# A nanobody against a Paraglaciecola toxin, one swap at a time

The target is a toxin from Paraglaciecola sp. MB-3u-78, possibly just one domain of it. The site combines an acidic helical face (E8, E11, D12, E15), a largely hydrophobic patch of strands and loops (I56, Y60, F71, L82, L85), and a stretch near the C-terminus (T88 to P91).

Target sequence: MKYKLHQEAIEDLKEIGRYTLKHHGKNQRNIYLQGINKHFESLADMPLMGRPRNEIKEGYYSSEYKKHVIFYLIQENFIEVLGVLHETMLPERHL

Starting nanobody: QVQLVESGGGLVQAGGSLRLSCAASGSIIIILLMGWYRQAPGKQRELVATIRIDGITYYADSVKGRFTISRDNAKNTVYLQMNSLKPEDTAVYYCRHRAWTDSGLGRYWGQGTQVTVSS

Here is the predicted structure of the unmutated complex.
Amino acid sequence: MKYKLHQEAIEDLKEIGRYTLKHHGKNQRNIYLQGINKHFESLADMPLMGRPRNEIKEGYYSSEYKKHVIFYLIQENFIEVLGVLHETMLPERHL
Amino acid sequence: QVQLVESGGGLVQAGGSLRLSCAASGSIIIILLMGWYRQAPGKQRELVATIRIDGITYYADSVKGRFTISRDNAKNTVYLQMNSLKPEDTAVYYCRHRAWTDSGLGRYWGQGTQVTVSS
Repeated sequence: MKYKLHQEAIEDLKEIGRYTLKHHGKNQRNIYLQGINKHFESLADMPLMGRPRNEIKEGYYSSEYKKHVIFYLIQENFIEVLGVLHETMLPERHL
Repeated sequence: QVQLVESGGGLVQAGGSLRLSCAASGSIIIILLMGWYRQAPGKQRELVATIRIDGITYYADSVKGRFTISRDNAKNTVYLQMNSLKPEDTAVYYCRHRAWTDSGLGRYWGQGTQVTVSS
């Protein structure tokens, strides 16, 4: 199964890249973004490994990668990545 | 559809104060991040302040100590209290939200409100 990125998720990755470059340097940015991309591939292979997030909307899922949470939908032949948010934007009681 | 409407702009003398409001309406599930940007004529839009749903705030260096951002989650409204205003604060101020809606996780902008600070 493959993955597709929603435009808002693409923008999230750009912001993550800029932040990581500024605070941790080019090598750490590349490693972190590659890690996120590999995690997208893992989610596409095993879409149900994520946590259901029906409290946001029925059919939504999330999965953690280090300091970020990936939100996605499971489609027939692919997963759709809706966004990639820093964990601090998601208080435990409110997501 | 989501609509953001700013209010509270106007003309004020240097050293004065203004309070901006931005009310969000429409099919909103939850607003994760609320914020204010501004754009002076002939310049690029710049971030002024943000406030996360968990209460963490950020301020641009140029406004830190003078501006205060707050949010009222029950009203889906963000405020910017602007004190000790300077002529260089003159700009159109825009609110911007990062929110879950019926269409997914989106970024939304208001139409802007003019703030003019005379010397």

Residues are numbered sequentially along each chain, not by an antibody scheme. All structures and outcomes here are computed predictions, with no experimental check.

The nanobody initially meets the helix and the patch with CDR3, and the C-terminal stretch with CDR2. Each variant is compared with the parent, the best design so far, and replaces it only if it does better. Swaps are always in the binder.

## 1. D54A

The binder's D54, in CDR2, lies against target P91. Looking at D54A, the predicted verdict on binding is favorable, and this variant becomes the parent.

Alanine makes no steady target contact, but binder R52 and I56 now rest against target T88. A carboxylate gains little from a proline ring, so removing it may let CDR2 settle more comfortably.

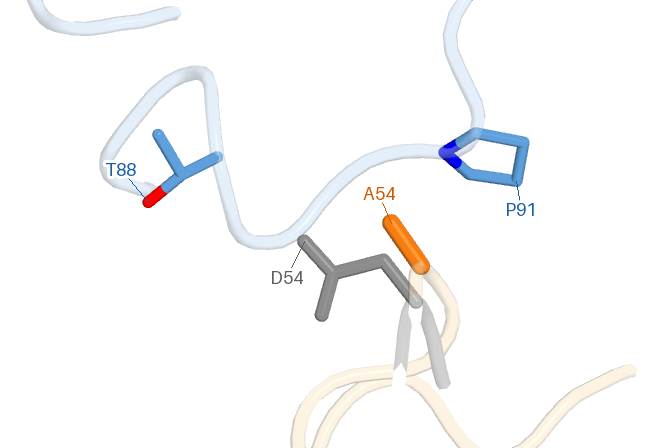
D54A near target T88 and P91, with the old side chain gray, the new one orange and target residues blue. Throughout, dashed lines are the polar contacts of just the one model drawn; the discussion ignores those that don't recur across predictions.

## 2. R107K

In CDR3, R107 forms salt bridges with target E8, D12 and E15, hydrogen-bonds to the E8 backbone and leans on E11. Placed in the parent, R107K shifts predicted binding sharply for the worse.

The variant cannot be placed on the target with confidence. Lysine keeps the charge, so what is missing is probably arginine's reach and its broad guanidinium group, which can engage several acceptors at once.

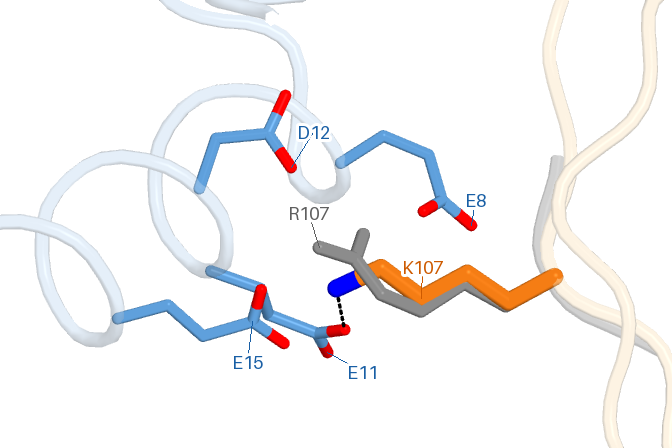
R107K with target E8, E11, D12 and E15.

## 3. R98Q

R98, also in CDR3, pairs with target E8 and D12 and lies against M89. The binder is altered by R98Q, and its modelled grip loosens greatly.

No reliable binding arrangement emerges. Glutamine can donate hydrogen bonds, but it is shorter and neutral, and likely cannot stand in for a cation beside these carboxylates.

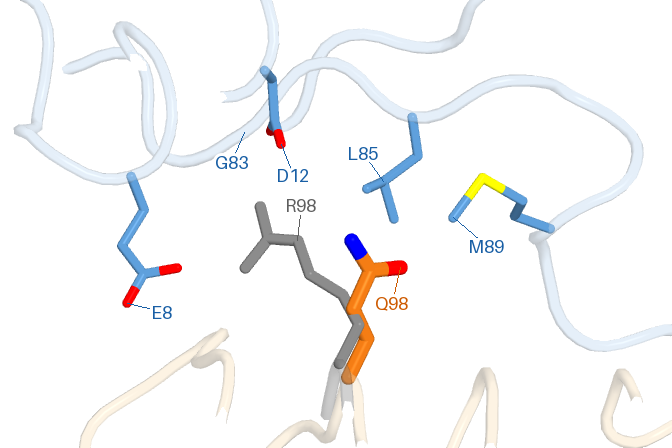
R98Q with target E8, D12, G83, L85 and M89.

## 4. L32R

L32 in CDR1 only grazes target L85, M89, L90 and P91. For L32R, the computed verdict is strongly unfavorable.

The position of the binder becomes uncertain. These neighbors are all nonpolar, so arginine probably brings bulk and charge into a space with no partner for either. Even a lightly touching residue can have little freedom to change.

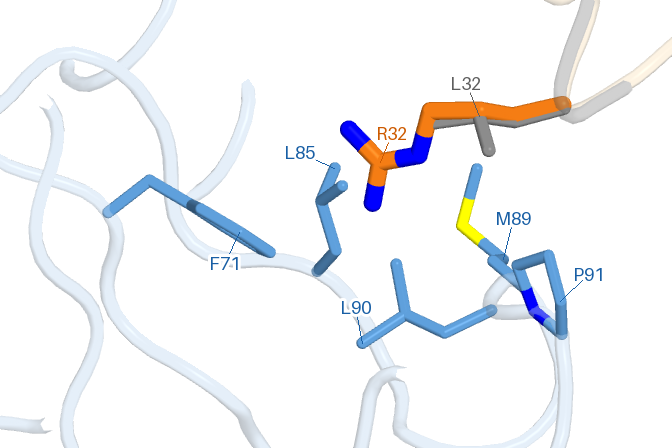
L32R laid onto the parent's pose, with target F71, L85, M89, L90 and P91.

## 5. R98W

Tryptophan now replaces the CDR3 arginine that bridges to target E8 and D12 and touches M89. In the parent, R98W moves predicted binding far in the unfavorable direction.

Again there is no trustworthy placement. An indole could in principle suit methionine, but like glutamine it offers the acids no countercharge, the likely common cause.

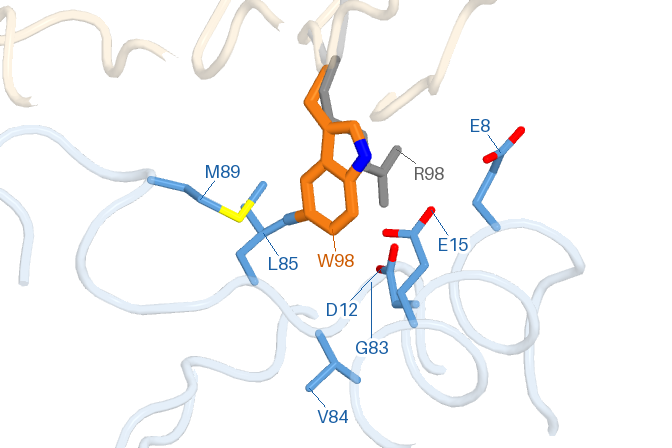
R98W with target E8, D12, E15, G83, V84, L85 and M89.

## 6. R52Q

R52 in CDR2 hydrogen-bonds to target T88 and lies along T88 and M89. With R52Q, the expected grip is loosened.

Glutamine keeps the same kinds of contact with the same residues, so the contacts do not explain the loss. Arginine's length or charge may matter, perhaps because the target is acidic nearby.

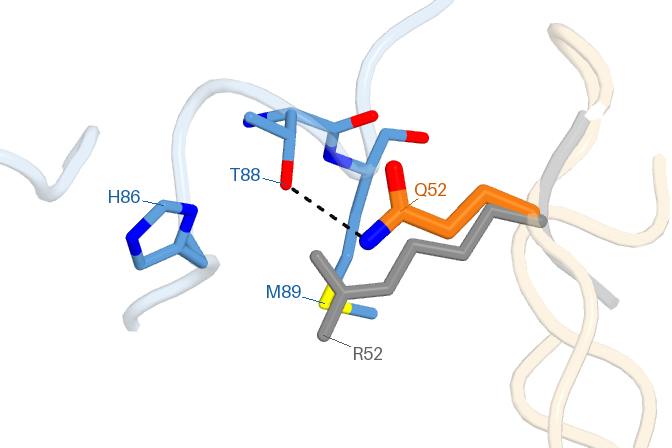
R52Q with target H86, T88 and M89.

## 7. D102L

D102 in CDR3 uses its backbone to hydrogen-bond to target K57. Looking at D102L, the predicted verdict is unfavorable.

Leucine has no lasting contact, and the bond to K57 passes to the backbone of binder S103. Binder D61 gains a salt bridge to target K22, while binder R98 loses its bridge to target E8. The aspartate may help shape the loop, which would explain how a side-chain swap disturbs a backbone bond.

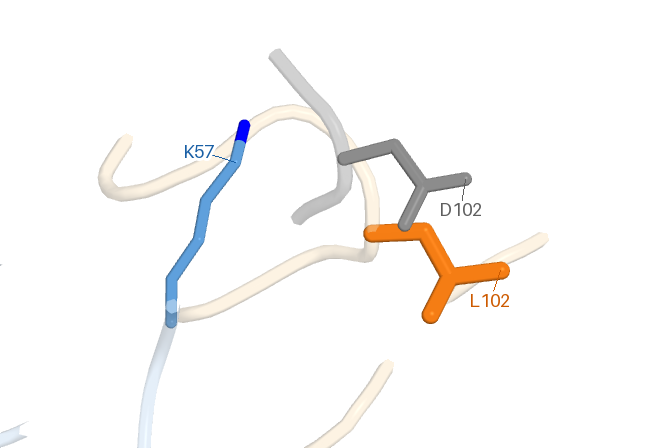
D102L with target K57.

## 8. I56V

The binder's I56, in CDR2, rests against target T88. Introducing I56V shifts computed binding unfavorably.

Valine no longer touches the target consistently. It has similar chemistry but is one carbon shorter, so this looks like a simple matter of reach.

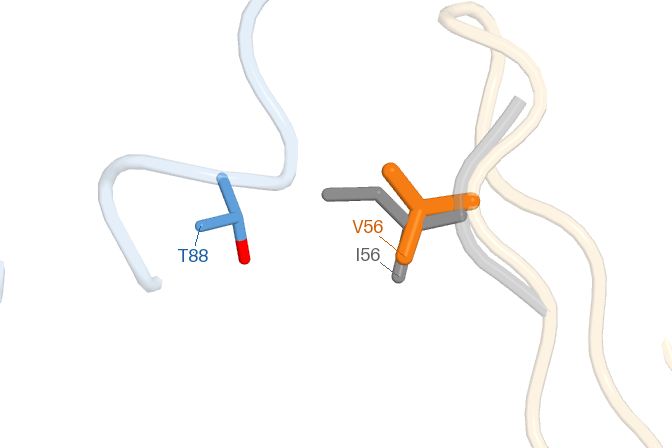
Binder I56V with target T88.

## 9. I53Y

I53 in CDR2 sits against target P91. The binder is altered by I53Y, and its predicted grip stays about as it was, so the parent keeps isoleucine.

Tyrosine covers the same proline. Either an aliphatic or an aromatic surface seems to serve, and the larger group finds no further partner.

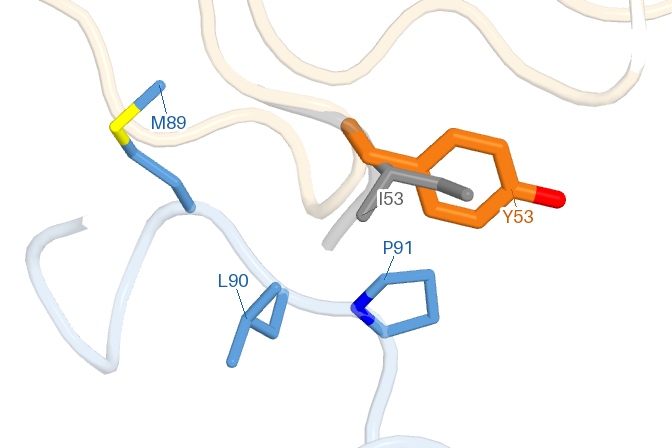
I53Y with target M89, L90 and P91.

## 10. W100F

W100 in CDR3 lies in the hydrophobic patch, against target I56, Y60, F71 and L82. For W100F, the modelled verdict is strongly favorable, and the swap joins D54A in the parent.

Phenylalanine keeps target I56, Y60 and F71 but lets go of L82, and binder R98 loses its bridge to target E8. These losses do not account for a gain. Possibly the smaller, wholly nonpolar ring fits with less strain while still filling the patch.

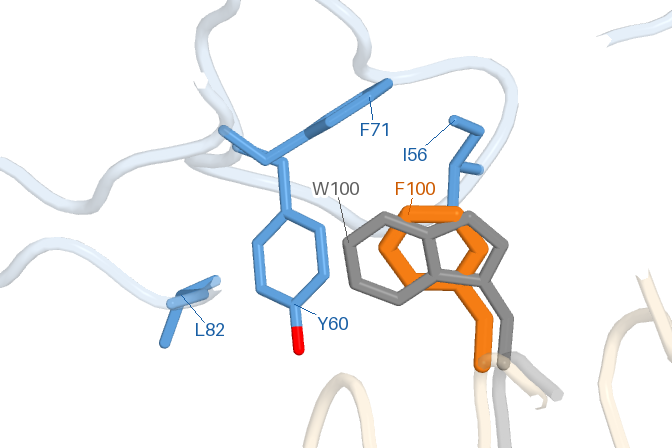
W100F with target I56, Y60, F71 and L82.

## 11. G104W

G104 in CDR3 just brushes target Y60. Placed in the parent, G104W makes predicted binding much worse.

The tryptophan lies against target H6 instead. Glycine permits backbone angles that other residues resist and takes up minimal room, so the new contact may come at the cost of distorting or crowding the loop.

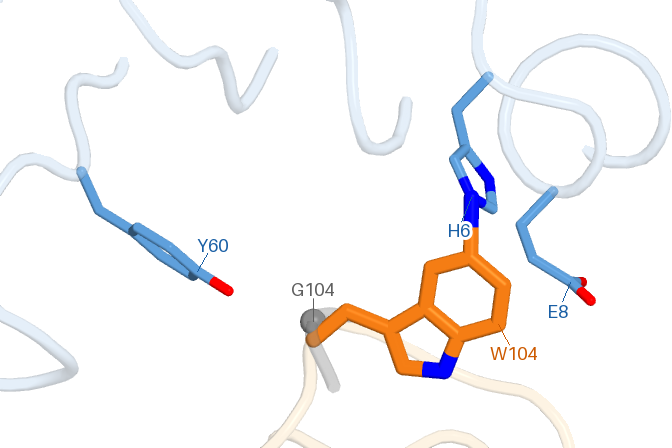
G104W with target H6, E8 and Y60.

## 12. G106N

G106, further along CDR3, makes only glancing contact with target E8. With G106N, the computed grip tightens, and the swap is carried forward.

Asparagine itself only skims target H6 and E8. Its neighbors gain more: binder L105 reaches target F71, while binder R107 adds a hydrogen bond from its own backbone to target E8 and contact with E11. The asparagine may steady the loop in a shape that presents both residues well.

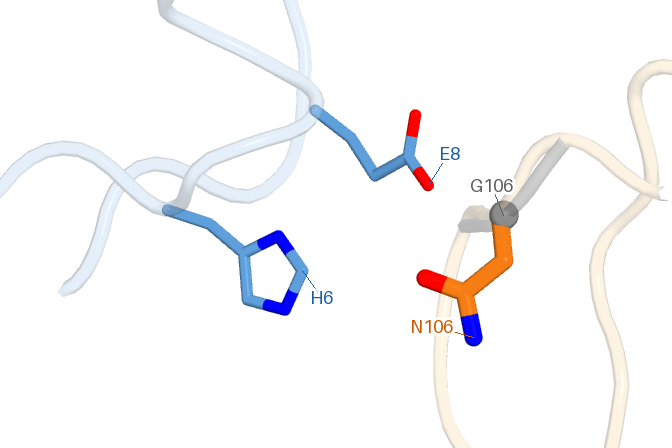
G106N with target H6 and E8.

## 13. A54D

A54 has no steady target contact, and this swap restores the original aspartate in a parent that now carries F100 and N106. Looking at A54D, the predicted verdict is strongly unfavorable.

The aspartate also stays clear of the target. Binder R52 gains a hydrogen bond to the target's T88 backbone, and binder N106 closes on target E8. However, binder L32, R52 and I56 lose their packing against target L90, M89 and T88, respectively. As in the first variant, aspartate seems to act indirectly, unsettling the fit along the C-terminal stretch.

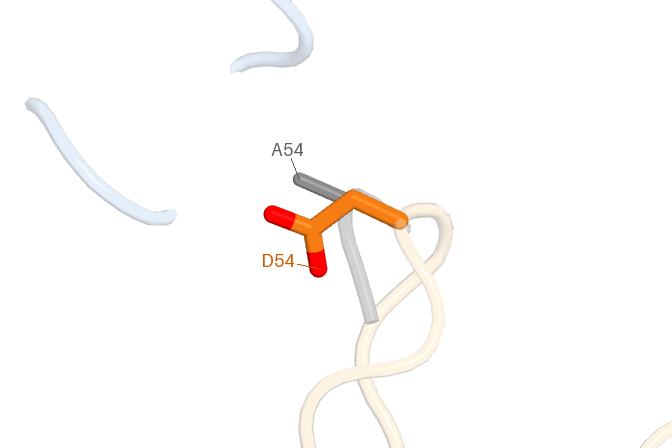
A54D, with no target residue close enough to be drawn.

## 14. R107L

R107 holds the target helix through salt bridges to E8, D12 and E15, hydrogen bonds to E8, and packing against E8 and E11. Putting R107L into the parent shifts expected binding steeply downward.

Leucine retains only the packing. New hydrogen bonds, from binder Y37 to target E15 and binder R52 to target H86, do not compensate, and binder I53 and F100 slip off target P91 and Y60. Lysine offered charge and leucine offers nonpolar surface, but this position appears to need the guanidinium network.

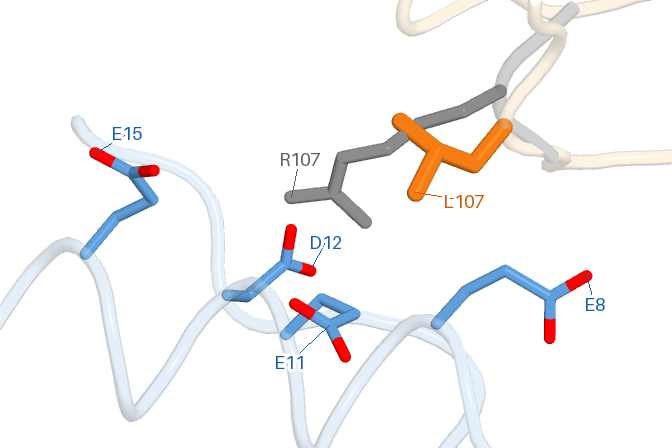
R107L with target E8, E11, D12 and E15.

## 15. R52H

Histidine replaces the CDR2 arginine that hydrogen-bonds to target T88 and flanks T88 and M89. Altered by R52H, the binder has a looser predicted grip.

Histidine bonds to the backbone of target T88 and M89 and still packs against M89, but not T88. Binder I56, R98 and L105 lose contact with target T88, M89 and F71, respectively. Both replacements here keep hydrogen bonding yet fall short, suggesting that a long, charged side chain contributes something more.

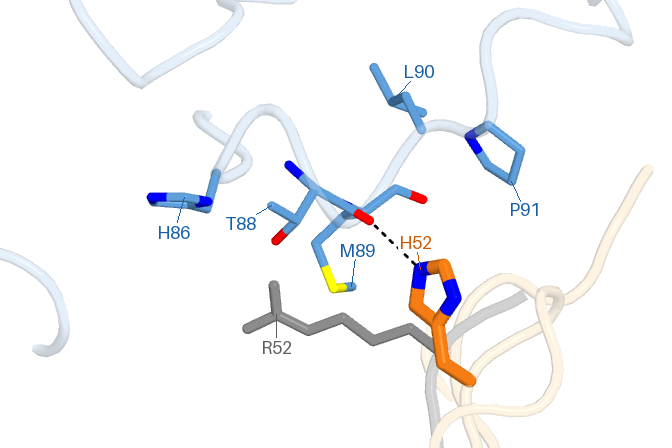
R52H with target H86, T88, M89, L90 and P91.

## 16. F100L

F100 nestles against target I56, Y60 and F71. For F100L, the computed verdict is heavily unfavorable.

Leucine keeps only target I56. Binder L105 loses target L82, and the backbone of binder R107 loses its bond to target E8. Fresh contacts, binder I30 with target P91 and binder R52 with target H86, do not make up for this. The patch seems to prefer a flat ring that reaches its aromatic residues, with phenylalanine better sized than tryptophan.

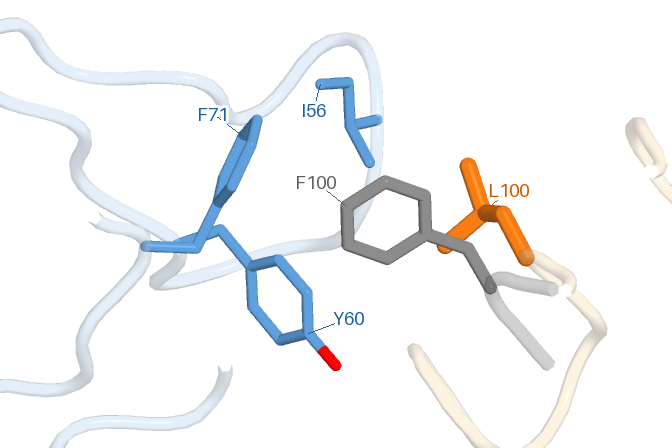
F100L with target I56, Y60 and F71.

## 17. Y58D

Y58 in CDR2 has no consistent contact with the target. Placed in the parent, Y58D leaves predicted binding roughly where it was and is not kept.

Aspartate makes no steady contact either. This position probably lies far enough outside the interface to tolerate a large chemical change, although position 54 shows that a lack of contact is no guarantee.

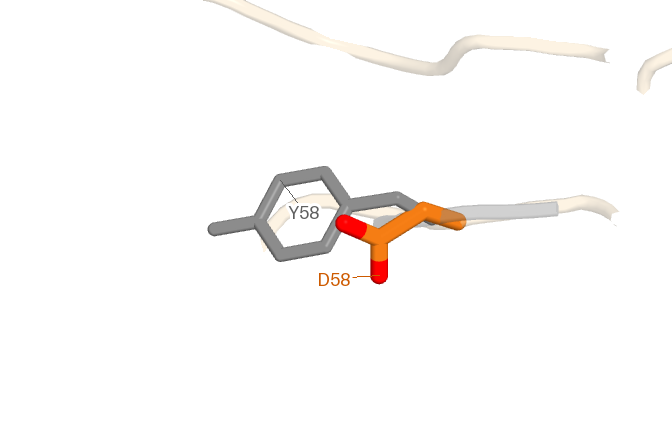
Y58D, with no target residue near enough to be shown.

## 18. R98Y

In the current parent, R98 forms a salt bridge with target D12 and touches M89. With R98Y, the modelled grip is much loosened.

Tyrosine hydrogen-bonds to target D12 and lies against D12, L85 and M89. Meanwhile binder L32 and L105 lose target L90 and F71, and the backbone bond from binder R107 to target E8 disappears. Despite plausible local contacts, tyrosine shares with glutamine and tryptophan the lack of a positive charge, which is probably what D12 calls for.

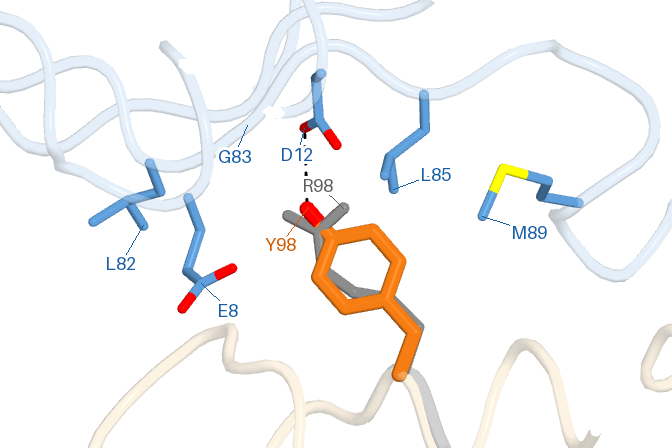
R98Y with target E8, D12, L82, G83, L85 and M89.

## 19. L33R

L33 in CDR1 rests on target M89. Looking at L33R, the predicted verdict is about neutral, and the parent stands.

Arginine keeps the M89 contact and adds a salt bridge to target E15, while binder R52 loses its packing against target T88. Gain and loss may cancel, or E15, already paired with binder R107, may have little more to offer.

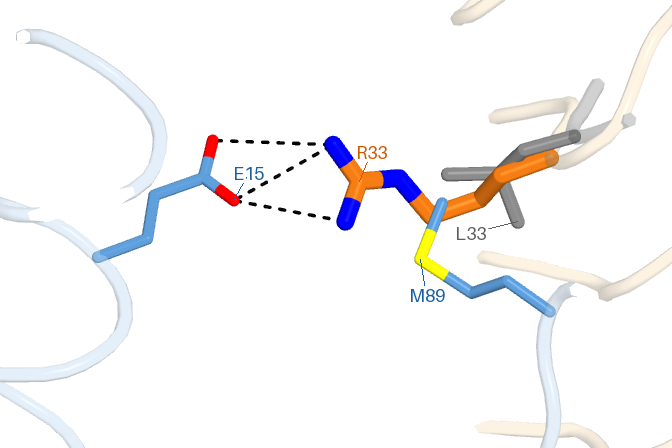
L33R with target E15 and M89.

## What this target wants

The best design carries D54A/W100F/G106N. It has a confidently modelled interface and is predicted to bind far better than the starting nanobody.

Final nanobody: QVQLVESGGGLVQAGGSLRLSCAASGSIIIILLMGWYRQAPGKQRELVATIRIAGITYYADSVKGRFTISRDNAKNTVYLQMNSLKPEDTAVYYCRHRAFTDSGLNRYWGQGTQVTVSS

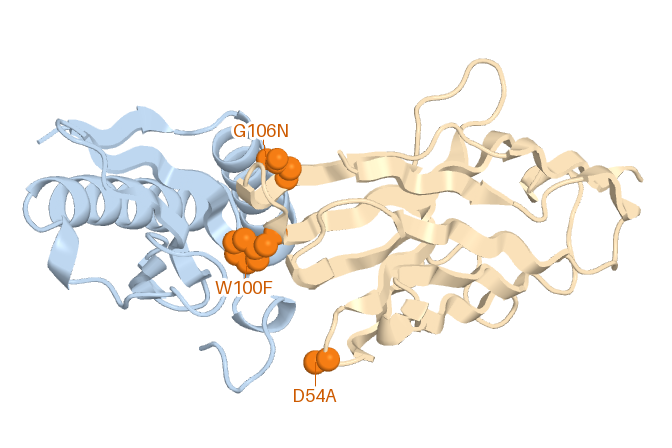
The final complex, with the target pale blue, the binder pale orange and side chains that differ from the start as orange spheres.

The predictions favor arginine at binder positions 98 and 107, facing the acidic helix. R98 pairs with target D12, and R107 spans target E8, D12 and E15. Neutral replacements fare badly at both, as does lysine at 107.

In the hydrophobic patch, they favor phenylalanine at binder position 100 over both tryptophan and leucine, with binder L105 alongside covering target F71, L82 and L85. The surrounding loop does best with aspartate at 102, glycine at 104 and asparagine at 106, probably for reasons of shape.

Along target T88 to P91, the preferred binder residues are a long, hydrogen-bonding arginine at 52, alanine at 54, and nonpolar side chains at 32 and 56. Binder positions 33, 53 and 58 each tolerate the swap tried. The predictions argue against arginine at 32, aspartate at 54, shortening the isoleucine at 56 and bulk at 104, and above all against giving up the CDR3 arginines or the aromatic ring at 100.